# Editing an antibody Fv against a bacterial SH3 domain-containing protein

A binder for this site has to satisfy two kinds of chemistry at once. The target, an SH3 domain-containing protein from Streptosporangiales, presents short strands bearing hydrophobic side chains, with lysine and arginine on the neighbouring loops and an aspartate nearby. Covering the greasy surface can pay, but any charge buried along the way needs a partner to replace the water it loses.

Target sequence: MRLALNVRRFAVAAAAVTATAGLLPITATAAQAAPAGPVPASAHAAQRLDFRAPGIIIWSEPRKGSVRRGLGYPGQGFESDKVEKHAYYMCDNGLDTEWWYHGRNVGTGVTGWVPACNLTY

Starting Fv: VH: EVQLQQSGPELVKPGASVKISCKTSGYNFTHYDLYWVKQSLGKSLEWIGGNDPRTGEITYKQFFKGKATLTVDKSSSTAYMELRSLTSEDSAVYYCAREGSRDPSSFAFWGQGTSVTVSS VL: DIVMTQSQKFMSTSVGDRVSVTCKSSQNIDGFLAWYQQKPGQSPKALIYSASYRFSGVPDHFTGSGSGTDFTLTISNVQSADLAEYFCQQYKDDPFTFGGGTKLEIK

In silico complex, binder last:
């Protein structure tokens, strides 16, 4: 499983044409909400992710150097309610990101922000 | 392959200043914070402060504000610490250290140390 | 400031023994603890992060354990090359602080 949100930024995206009737521009490809689900964004669904590696930090704000709220470990699960573009973060797997998930470590209950490159499906 | 190479030993008089360098290689200088640590004879290690070379943010342990000045030069991938108004209490070995990539603010890589001796 | 206490300043052991170095924090630091080895005349070397995970290249006879306030570095099958001083360090909150060190001597 790749980060659905793989490095392909979910900078809001677009959708299908229902030409015949007033379209909401399908412009919003939001839907791929899922893996794809940047926009899942939306208000819609919490998205279940997991920690990529042992000892992933859950931050109080979407930036390095904010308060460390706790740790995440593979298998605990991270249930995210939103994803937003914020501060730059370099992960130890060679990827970097400006995208951050807010959510909760399902195993521990700790809430906070995790950079996208530290989460996986 | 990450290396932190510090400048050589310093023997200085009380009241003088010294500037210690820490030249880095083997990684992108802007990706990780650098820290400075003091080790006095007979005492433990003491965190002085750190630089975020990407943003320019600097943090100091309160005790070292006014004593130490931390700077970086991105073009040479080098961090500096200047210690001013030296006294015998400043005699120590000073280390630069780079944070861990998964574990920011742990000290994953260390320089070889710079001995500073303050004597009259 | 979070105070890190290593109650044993010196420990003496023999090659082949198992030794445990303890570290206590003055408040909960979750698992934000690292261990360092400093051999005589050398700079510190990172051993353990996140209380129990070895840095790359660290031999598996070093193991870390603990969480919250009580932490242990265990050195099994001690070797002469393990003659060093061992420091714990918390990185939960700044100022980041170190224990006073434990010198391991080998008979």
């Amino acid at each position: 499983m790749r980060l659905a949100l793989n490095v392909r930024r979910f900078a809001v995206a677009a959708a299908a044409v229902t030409a015949t009737a007033g379209l909401l521009p399908i412009t919003a490809t939001a839907a791929q909400a899922a893996p794809a689900g940047p926009v899942p964004a939306s208000a819609h669904a919490a998205q279940r992710l997991d920690f990529r590696a042992p000892g992933i930090i859950i931050w109080s704000e979407p930036r390095k150097g904010s308060v460390r709220r706790g740790l995440g470990y593979p298998g605990q699960g991270f249930e995210s309610d939103k994803v937003e573009k914020h501060a730059y973060y370099m992960c130890d797997n060679g990827l970097d990101t400006e995208w951050w998930y807010h959510g909760r470590n399902v195993g521990t209950g700790v809430t906070g922000w995790v950079p996208a490159c530290n989460l996986t499906y | 392959e990450v290396q932190l190479q510090q400048s050589g030993p310093e023997l200085v008089k009380p009241g003088a200043s010294v500037k210690i360098s820490c030249k880095t290689s083997g990684y992108n200088f802007t990706h990780y914070d650098l820290y400075w640590v003091k080790q006095s004879l007979g005492k433990s290690l003491e965190w002085i402060g750190g630089n975020d070379p990407r943003t320019g943010e600097i943090t100091y342990k309160q005790f070292f504000k006014g004593k130490a000045t931390l700077t970086v030069d991105k073009s040479s991938s080098t961090a500096y610490m200047e210690l001013r108004s030296l006294t015998s209490e400043d005699s120590a070995v000073y280390y630069c250290a780079r944070e861990g990539s998964r574990d920011p603010s742990s000290f994953a890589f260390w320089g070889q140390g710079t001995s500073v001796t303050v004597s009259s | 400031d979070i105070v890190m206490t290593q109650s044993q300043k010196f420990m003496s052991t023999s090659v082949g023994d198992r030794v445990s170095v303890t570290c206590k924090s003055s408040q909960n630091i979750d698992g934000f603890l690292a261990w360092y080895q400093q051999k005589p005349g050398q700079s510190p070397k990172a051993l353990i992060y996140s209380a129990s995970y070895r840095f790359s290249g660290v031999p598996d006879h070093f193991t870390g354990s603990g969480s919250g306030t009580d932490f242990t570095l265990t050195i099994s099958n001690v070797q002469s090359a393990d003659l060093a001083e061992y420091f714990c360090q918390q990185y939960k909150d700044d100022p980041f602080t170190f224990g006073g060190g434990t010198k391991l001597e080998i008979k």

All structures and binding outcomes here come from computation, and none is measured at the bench. Binder residues carry H: or L: for the heavy or light chain, and unprefixed residues belong to the target. Numbering is sequential along each chain and follows no antibody scheme.

In the starting model, CDR-H3 reaches across I56, I57, R68 and D92, while H:D33 and H:E99 pair with K64. CDR-H1 and CDR-H2 meet M90 and Y88, and the light chain covers the surface around R68, L71 and Y73. Each candidate is made from, and compared with, the best design so far, called the reference.

## Light chain: F to V at position 32

With F to V at position 32, predicted binding to the target is diminished. L:F32, in CDR-L1, spreads its ring over I57, R68, G70 and L71. With valine, the model gives no trustworthy placement of the binder, so new contacts cannot be read. Valine is hydrophobic too, but is probably too short to span this patch.

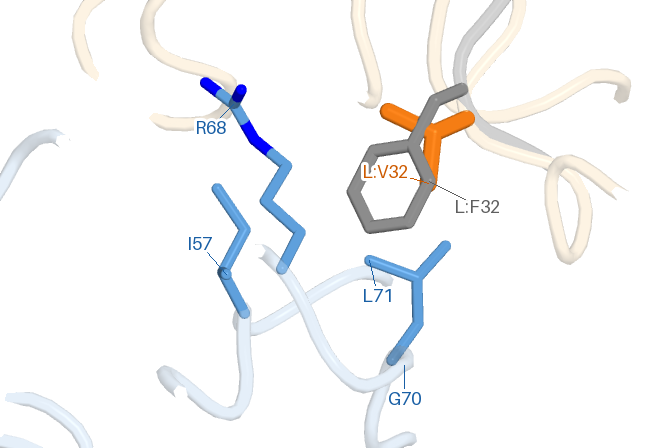
F to V at light position 32 beside I57, R68, G70 and L71, with the old side chain gray, the new one orange and target residues blue. Dashes in these pictures mark polar contacts in a single prediction; the text goes by what most predictions agree on, which may be fewer bonds.

## Light chain: F to G at position 32

If F to G is introduced at the same position, the predicted verdict is severe impairment. Again the complex cannot be modelled with confidence. Glycine removes the side chain altogether and adds backbone flexibility. That it fares worse than valine suggests that this patch rewards hydrophobic coverage.

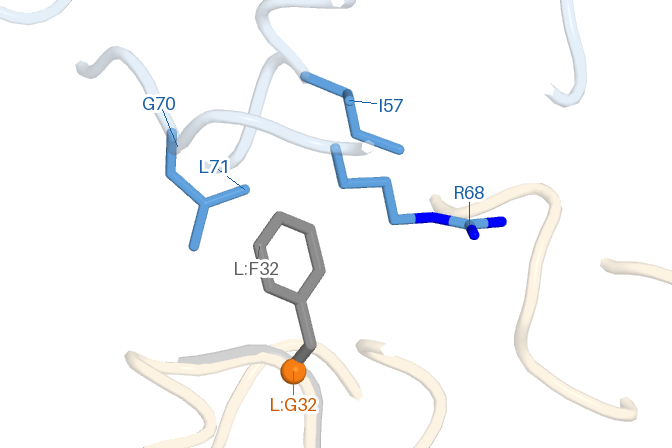
F to G at light position 32, laid onto the earlier design's pose, with I57, R68, G70 and L71.

## Heavy chain: D to I at position 33

D to I at position 33 greatly weakens predicted affinity. H:D33, in CDR-H1, forms a salt bridge with K64, and the isoleucine candidate has no reliable docked arrangement. A hydrocarbon side chain offers nothing to lysine's charged tip, and the bridge from H:E99 apparently cannot compensate.

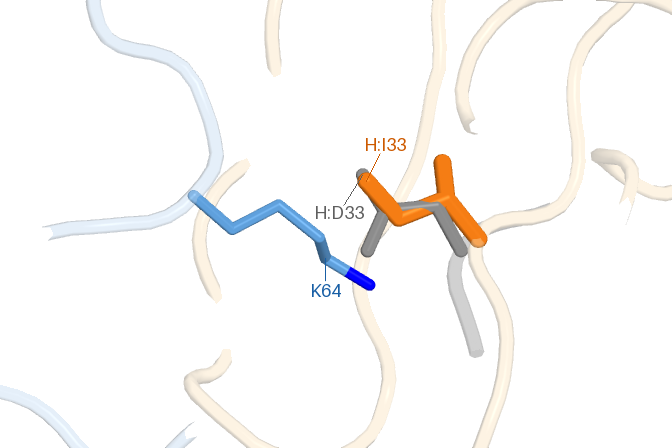
D to I at heavy position 33, with target K64.

## Light chain: F to M at position 32

F to M at position 32 likely makes the binder neither tighter nor looser than the reference. L:M32 keeps the contacts with R68, G70 and L71 but gives up I57, while L:F96 newly touches R68. Taken with valine and glycine, this implies that hydrophobic reach matters more here than aromaticity. With no gain, phenylalanine stays.

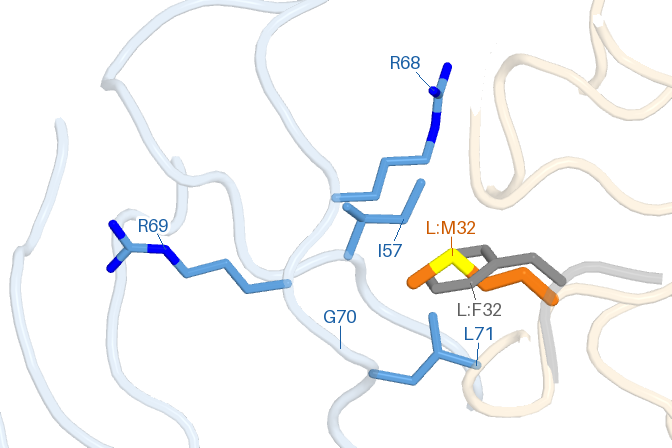
F to M at light position 32, among I57, R68, R69, G70 and L71.

## Heavy chain: D to N at position 103

Engineered into the reference, D to N at position 103 tightens predicted binding. Neither residue holds a consistent contact with the target from this CDR-H3 position, but the neighbouring H:P104 now rests against W59. Removing a charge while keeping nearly the same shape may let the loop settle differently, although the contacts do not establish a cause. The edit is carried forward in a new reference.

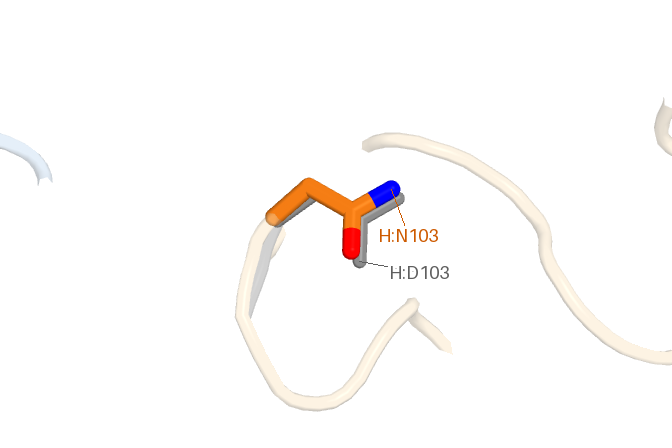
D to N at heavy position 103, with no target residue near enough to be drawn.

## Heavy chain: Y to L at position 32

Y to L at position 32 is likely neutral for binding. H:Y32, in CDR-H1, lies against M90, whereas leucine only grazes K64. The contact between H:P104 and W59 also disappears. Both contacts therefore seem dispensable, which cautions against crediting W59 for the previous gain. The reference keeps its tyrosine.

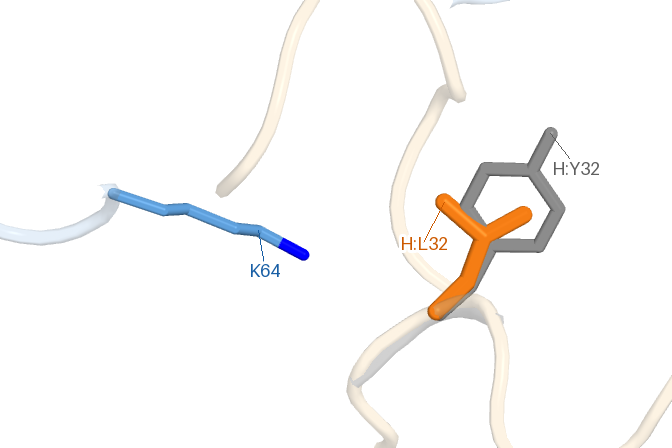
Y to L at heavy position 32 near K64, with the old binder laid onto the new pose.

## Heavy chain: S to R at position 105

With S to R at position 105, predicted binding is sharply diminished. H:S105, in CDR-H3, hydrogen bonds to R68, and the arginine candidate yields no dependable model of the complex. A long cation in place of a small hydroxyl plausibly both crowds and repels the target's arginine.

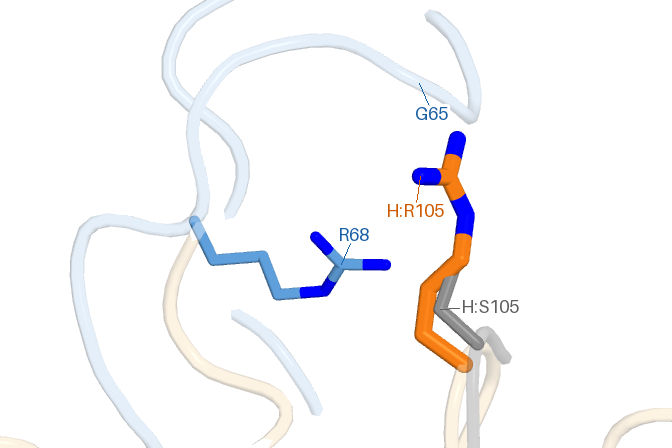
S to R at heavy position 105, with G65 and R68.

## Light chain: Y to N at position 91

If Y to N is introduced at position 91, the expected result is a large impairment. This CDR-L3 residue hydrogen bonds to R68 through its backbone, and asparagine keeps that bond. The losses appear elsewhere, as H:R102 comes away from A53 and P54. One inference is that the tyrosine ring supports the neighbouring CDR-H3, so a side chain can matter even when only its backbone meets the target.

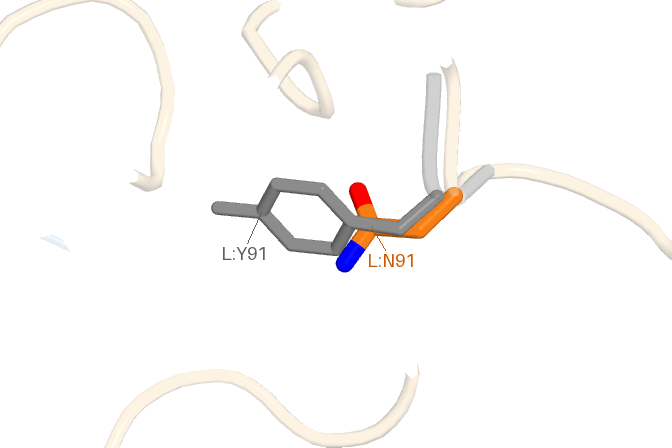
Y to N at light position 91, where no target residue is close enough to appear.

## Heavy chain: R to K at position 54; light chain: F to V at 32 and S to Y at 50

Together, R to K at heavy position 54, F to V at light position 32 and S to Y at light position 50 greatly weaken predicted affinity. In the reference, H:R54 touches Y88, L:F32 covers the patch around L71, and L:S50 in CDR-L2 brushes G55, L71 and Y73. The candidate's placement is too uncertain to interpret. Valine was already unfavorable alone, and tyrosine might crowd the space around L:S50, but the three effects cannot be separated.

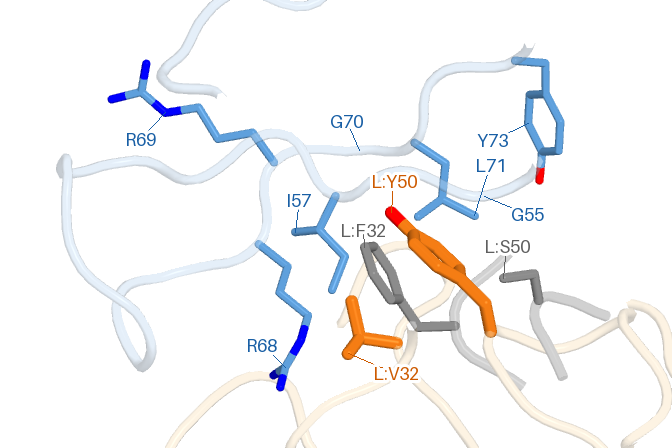
F to V at light position 32 and S to Y at light position 50, with target residues including G55, I57, R68, L71 and Y73.

## Heavy chain: R to W at position 54

R to W at position 54 likely leaves the binder about as tight as the reference. Tryptophan keeps this CDR-H2 position against Y88 and also reaches M1 and R2. Those residues lie at the target's N-terminus, which may be too mobile to offer much. The positive charge seems unnecessary here, but the added contact brings no gain, so arginine stays.

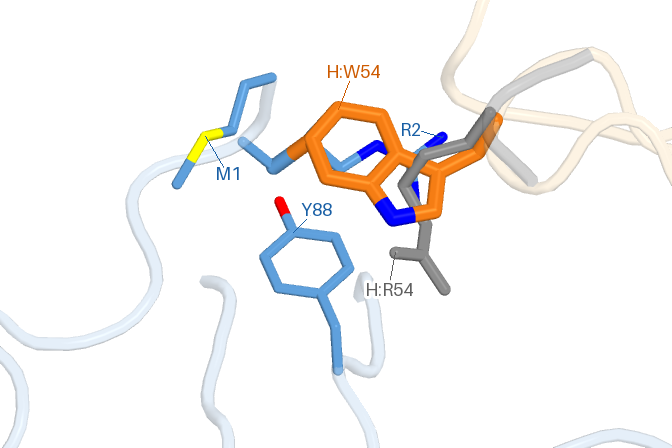
R to W at heavy position 54, with M1, R2 and Y88.

## Heavy chain: S to F at position 101

Engineered into the reference, S to F at position 101 strengthens predicted binding. Both side chains sit against D92 from CDR-H3. Next door, H:R102 loses its close packing with P54 and D92, though it keeps its salt bridge to the aspartate. The larger ring may cover more surface, but the contacts offer no clear explanation. This candidate becomes the reference, carrying H:F101 and H:N103.

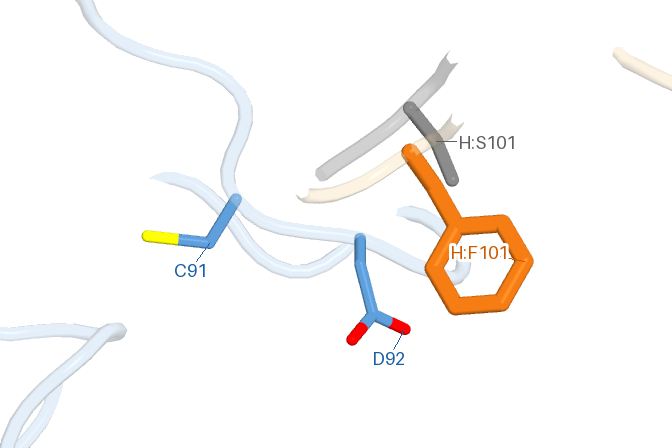
S to F at heavy position 101, beside C91 and D92.

## Light chain: Y to W at position 91

Y to W at position 91 is likely detrimental to binding. Tryptophan keeps the backbone hydrogen bond to R68 and adds contact with I57, so the contacts alone do not account for the decline. Since the smaller asparagine also fares poorly, the space probably suits tyrosine's particular size and shape. Tyrosine is retained.

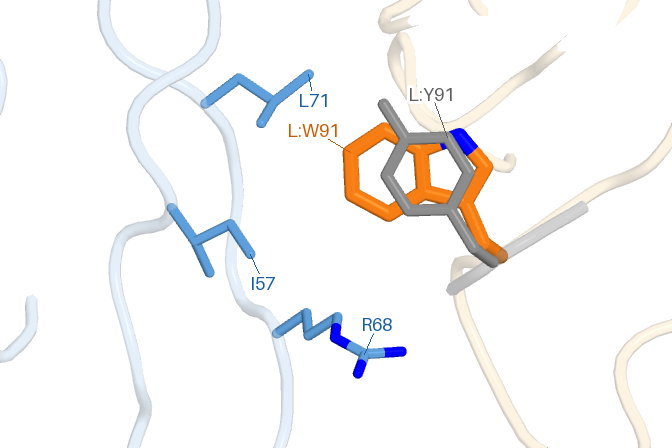
Y to W at light position 91, with I57, R68 and L71.

## Light chain: K to L at position 92

With K to L at position 92, predicted binding is preserved. L:K92, in CDR-L3, hydrogen bonds to the backbone of R68. Leucine instead leans against that residue, and the binder shifts on the target. Nonpolar contact may offset the lost bond, although the shift clouds the comparison. The reference is unchanged.

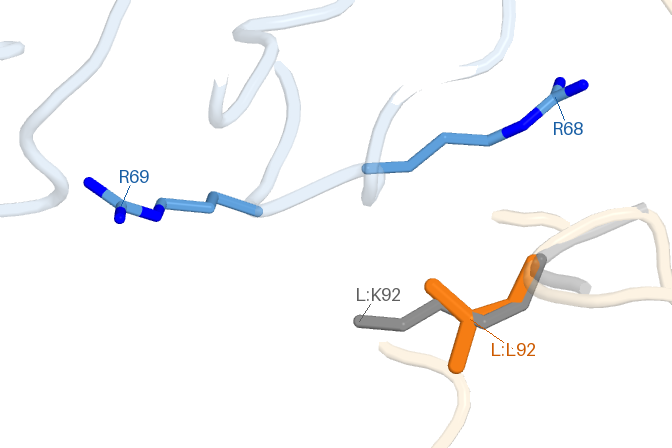
K to L at light position 92, with R68 and R69.

## Heavy chain: R to H at position 54 and F to S at 101; light chain: Y to W at 91

If R to H at heavy position 54, F to S at heavy position 101 and Y to W at light position 91 are introduced together, the predicted verdict is impairment. H:H54 still touches Y88, H:S101 still touches D92, and L:W91 again adds I57 while keeping its backbone bond to R68. The candidate undoes a favorable edit and repeats an unfavorable one, either of which could explain the result. Histidine's own effect remains unknown, and the set is dropped.

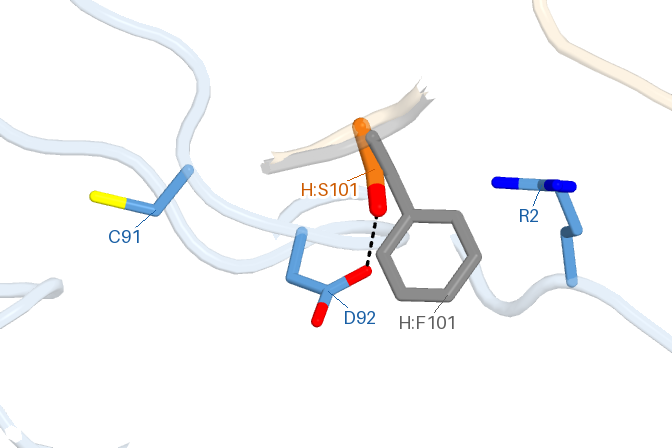
F to S at heavy position 101, with R2, C91 and D92.

## Heavy chain: L to M at position 34, F to S at 101 and R to N at 102

Together, L to M at position 34, F to S at 101 and R to N at 102 improve predicted affinity. Position 34, in CDR-H1, has no persistent target contact before or after, and position 101 stays against D92. H:R102 touches A53 and I56 and forms a salt bridge with D92. H:N102 gives up A53, keeps I56, and nestles against D92 with a hydrogen bond. H:Y32 also gains a hydrogen bond to the backbone of C91.

A compact neutral amide may suit a spot where the starting model places arginine close to the like charge of R52. No candidate isolates that edit, however, so the gain belongs to the set, and all three edits are carried forward.

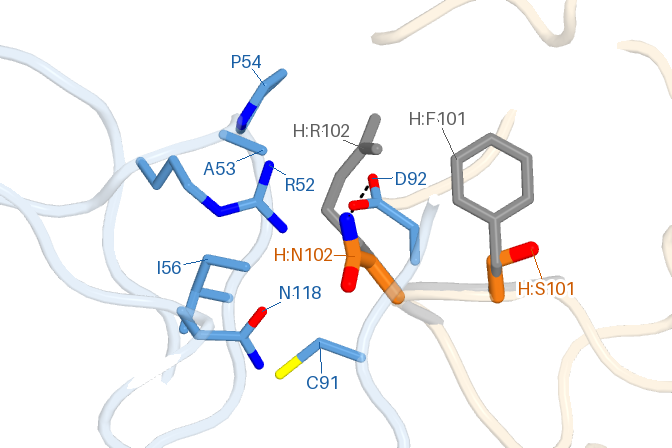
R to N at heavy position 102 and F to S at heavy position 101, with target residues including R52, P54, I56, C91 and D92.

## The resulting design

The best design overall is this last candidate: VH: EVQLQQSGPELVKPGASVKISCKTSGYNFTHYDMYWVKQSLGKSLEWIGGNDPRTGEITYKQFFKGKATLTVDKSSSTAYMELRSLTSEDSAVYYCAREGSNNPSSFAFWGQGTSVTVSS VL: DIVMTQSQKFMSTSVGDRVSVTCKSSQNIDGFLAWYQQKPGQSPKALIYSASYRFSGVPDHFTGSGSGTDFTLTISNVQSADLAEYFCQQYKDDPFTFGGGTKLEIK

It differs from the start only in the heavy chain, by L to M at position 34, R to N at 102 and D to N at 103, since position 101 is back to serine. Its predicted binding is far better than that of the starting Fv, and its interface is modelled with confidence.

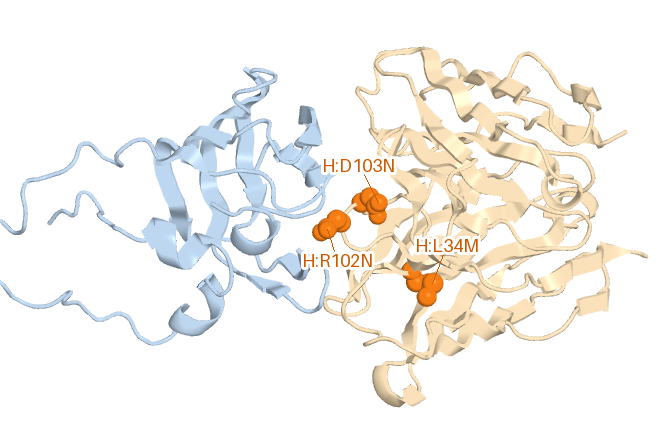
The whole final complex, with the target pale blue, the binder pale orange and side chains that differ from the start as orange spheres.

## What this target wants from a binder

The predictions favor an acidic partner for K64, supplied by H:D33 alongside the untested H:E99. Around R68, they favor a small hydrogen-bonding side chain at H:105, tyrosine at L:91, and a large hydrophobic side chain at L:32, where phenylalanine or methionine can reach G70 and L71.

In CDR-H3, they favor neutral asparagine at H:103 and, in combination with H:M34 and H:S101, asparagine at H:102 facing D92. Phenylalanine at H:101 is favored over serine beside H:R102 but is untested beside H:N102. H:32, H:54 and L:92 each tolerate a quite different side chain without predicted gain.

The predictions argue against shrinking L:32, making H:33 hydrophobic, placing arginine at H:105 next to R68, or exchanging L:Y91 for asparagine or tryptophan. Extra contacts alone are a poor guide on this surface, where fit and charge pairing appear to count for more.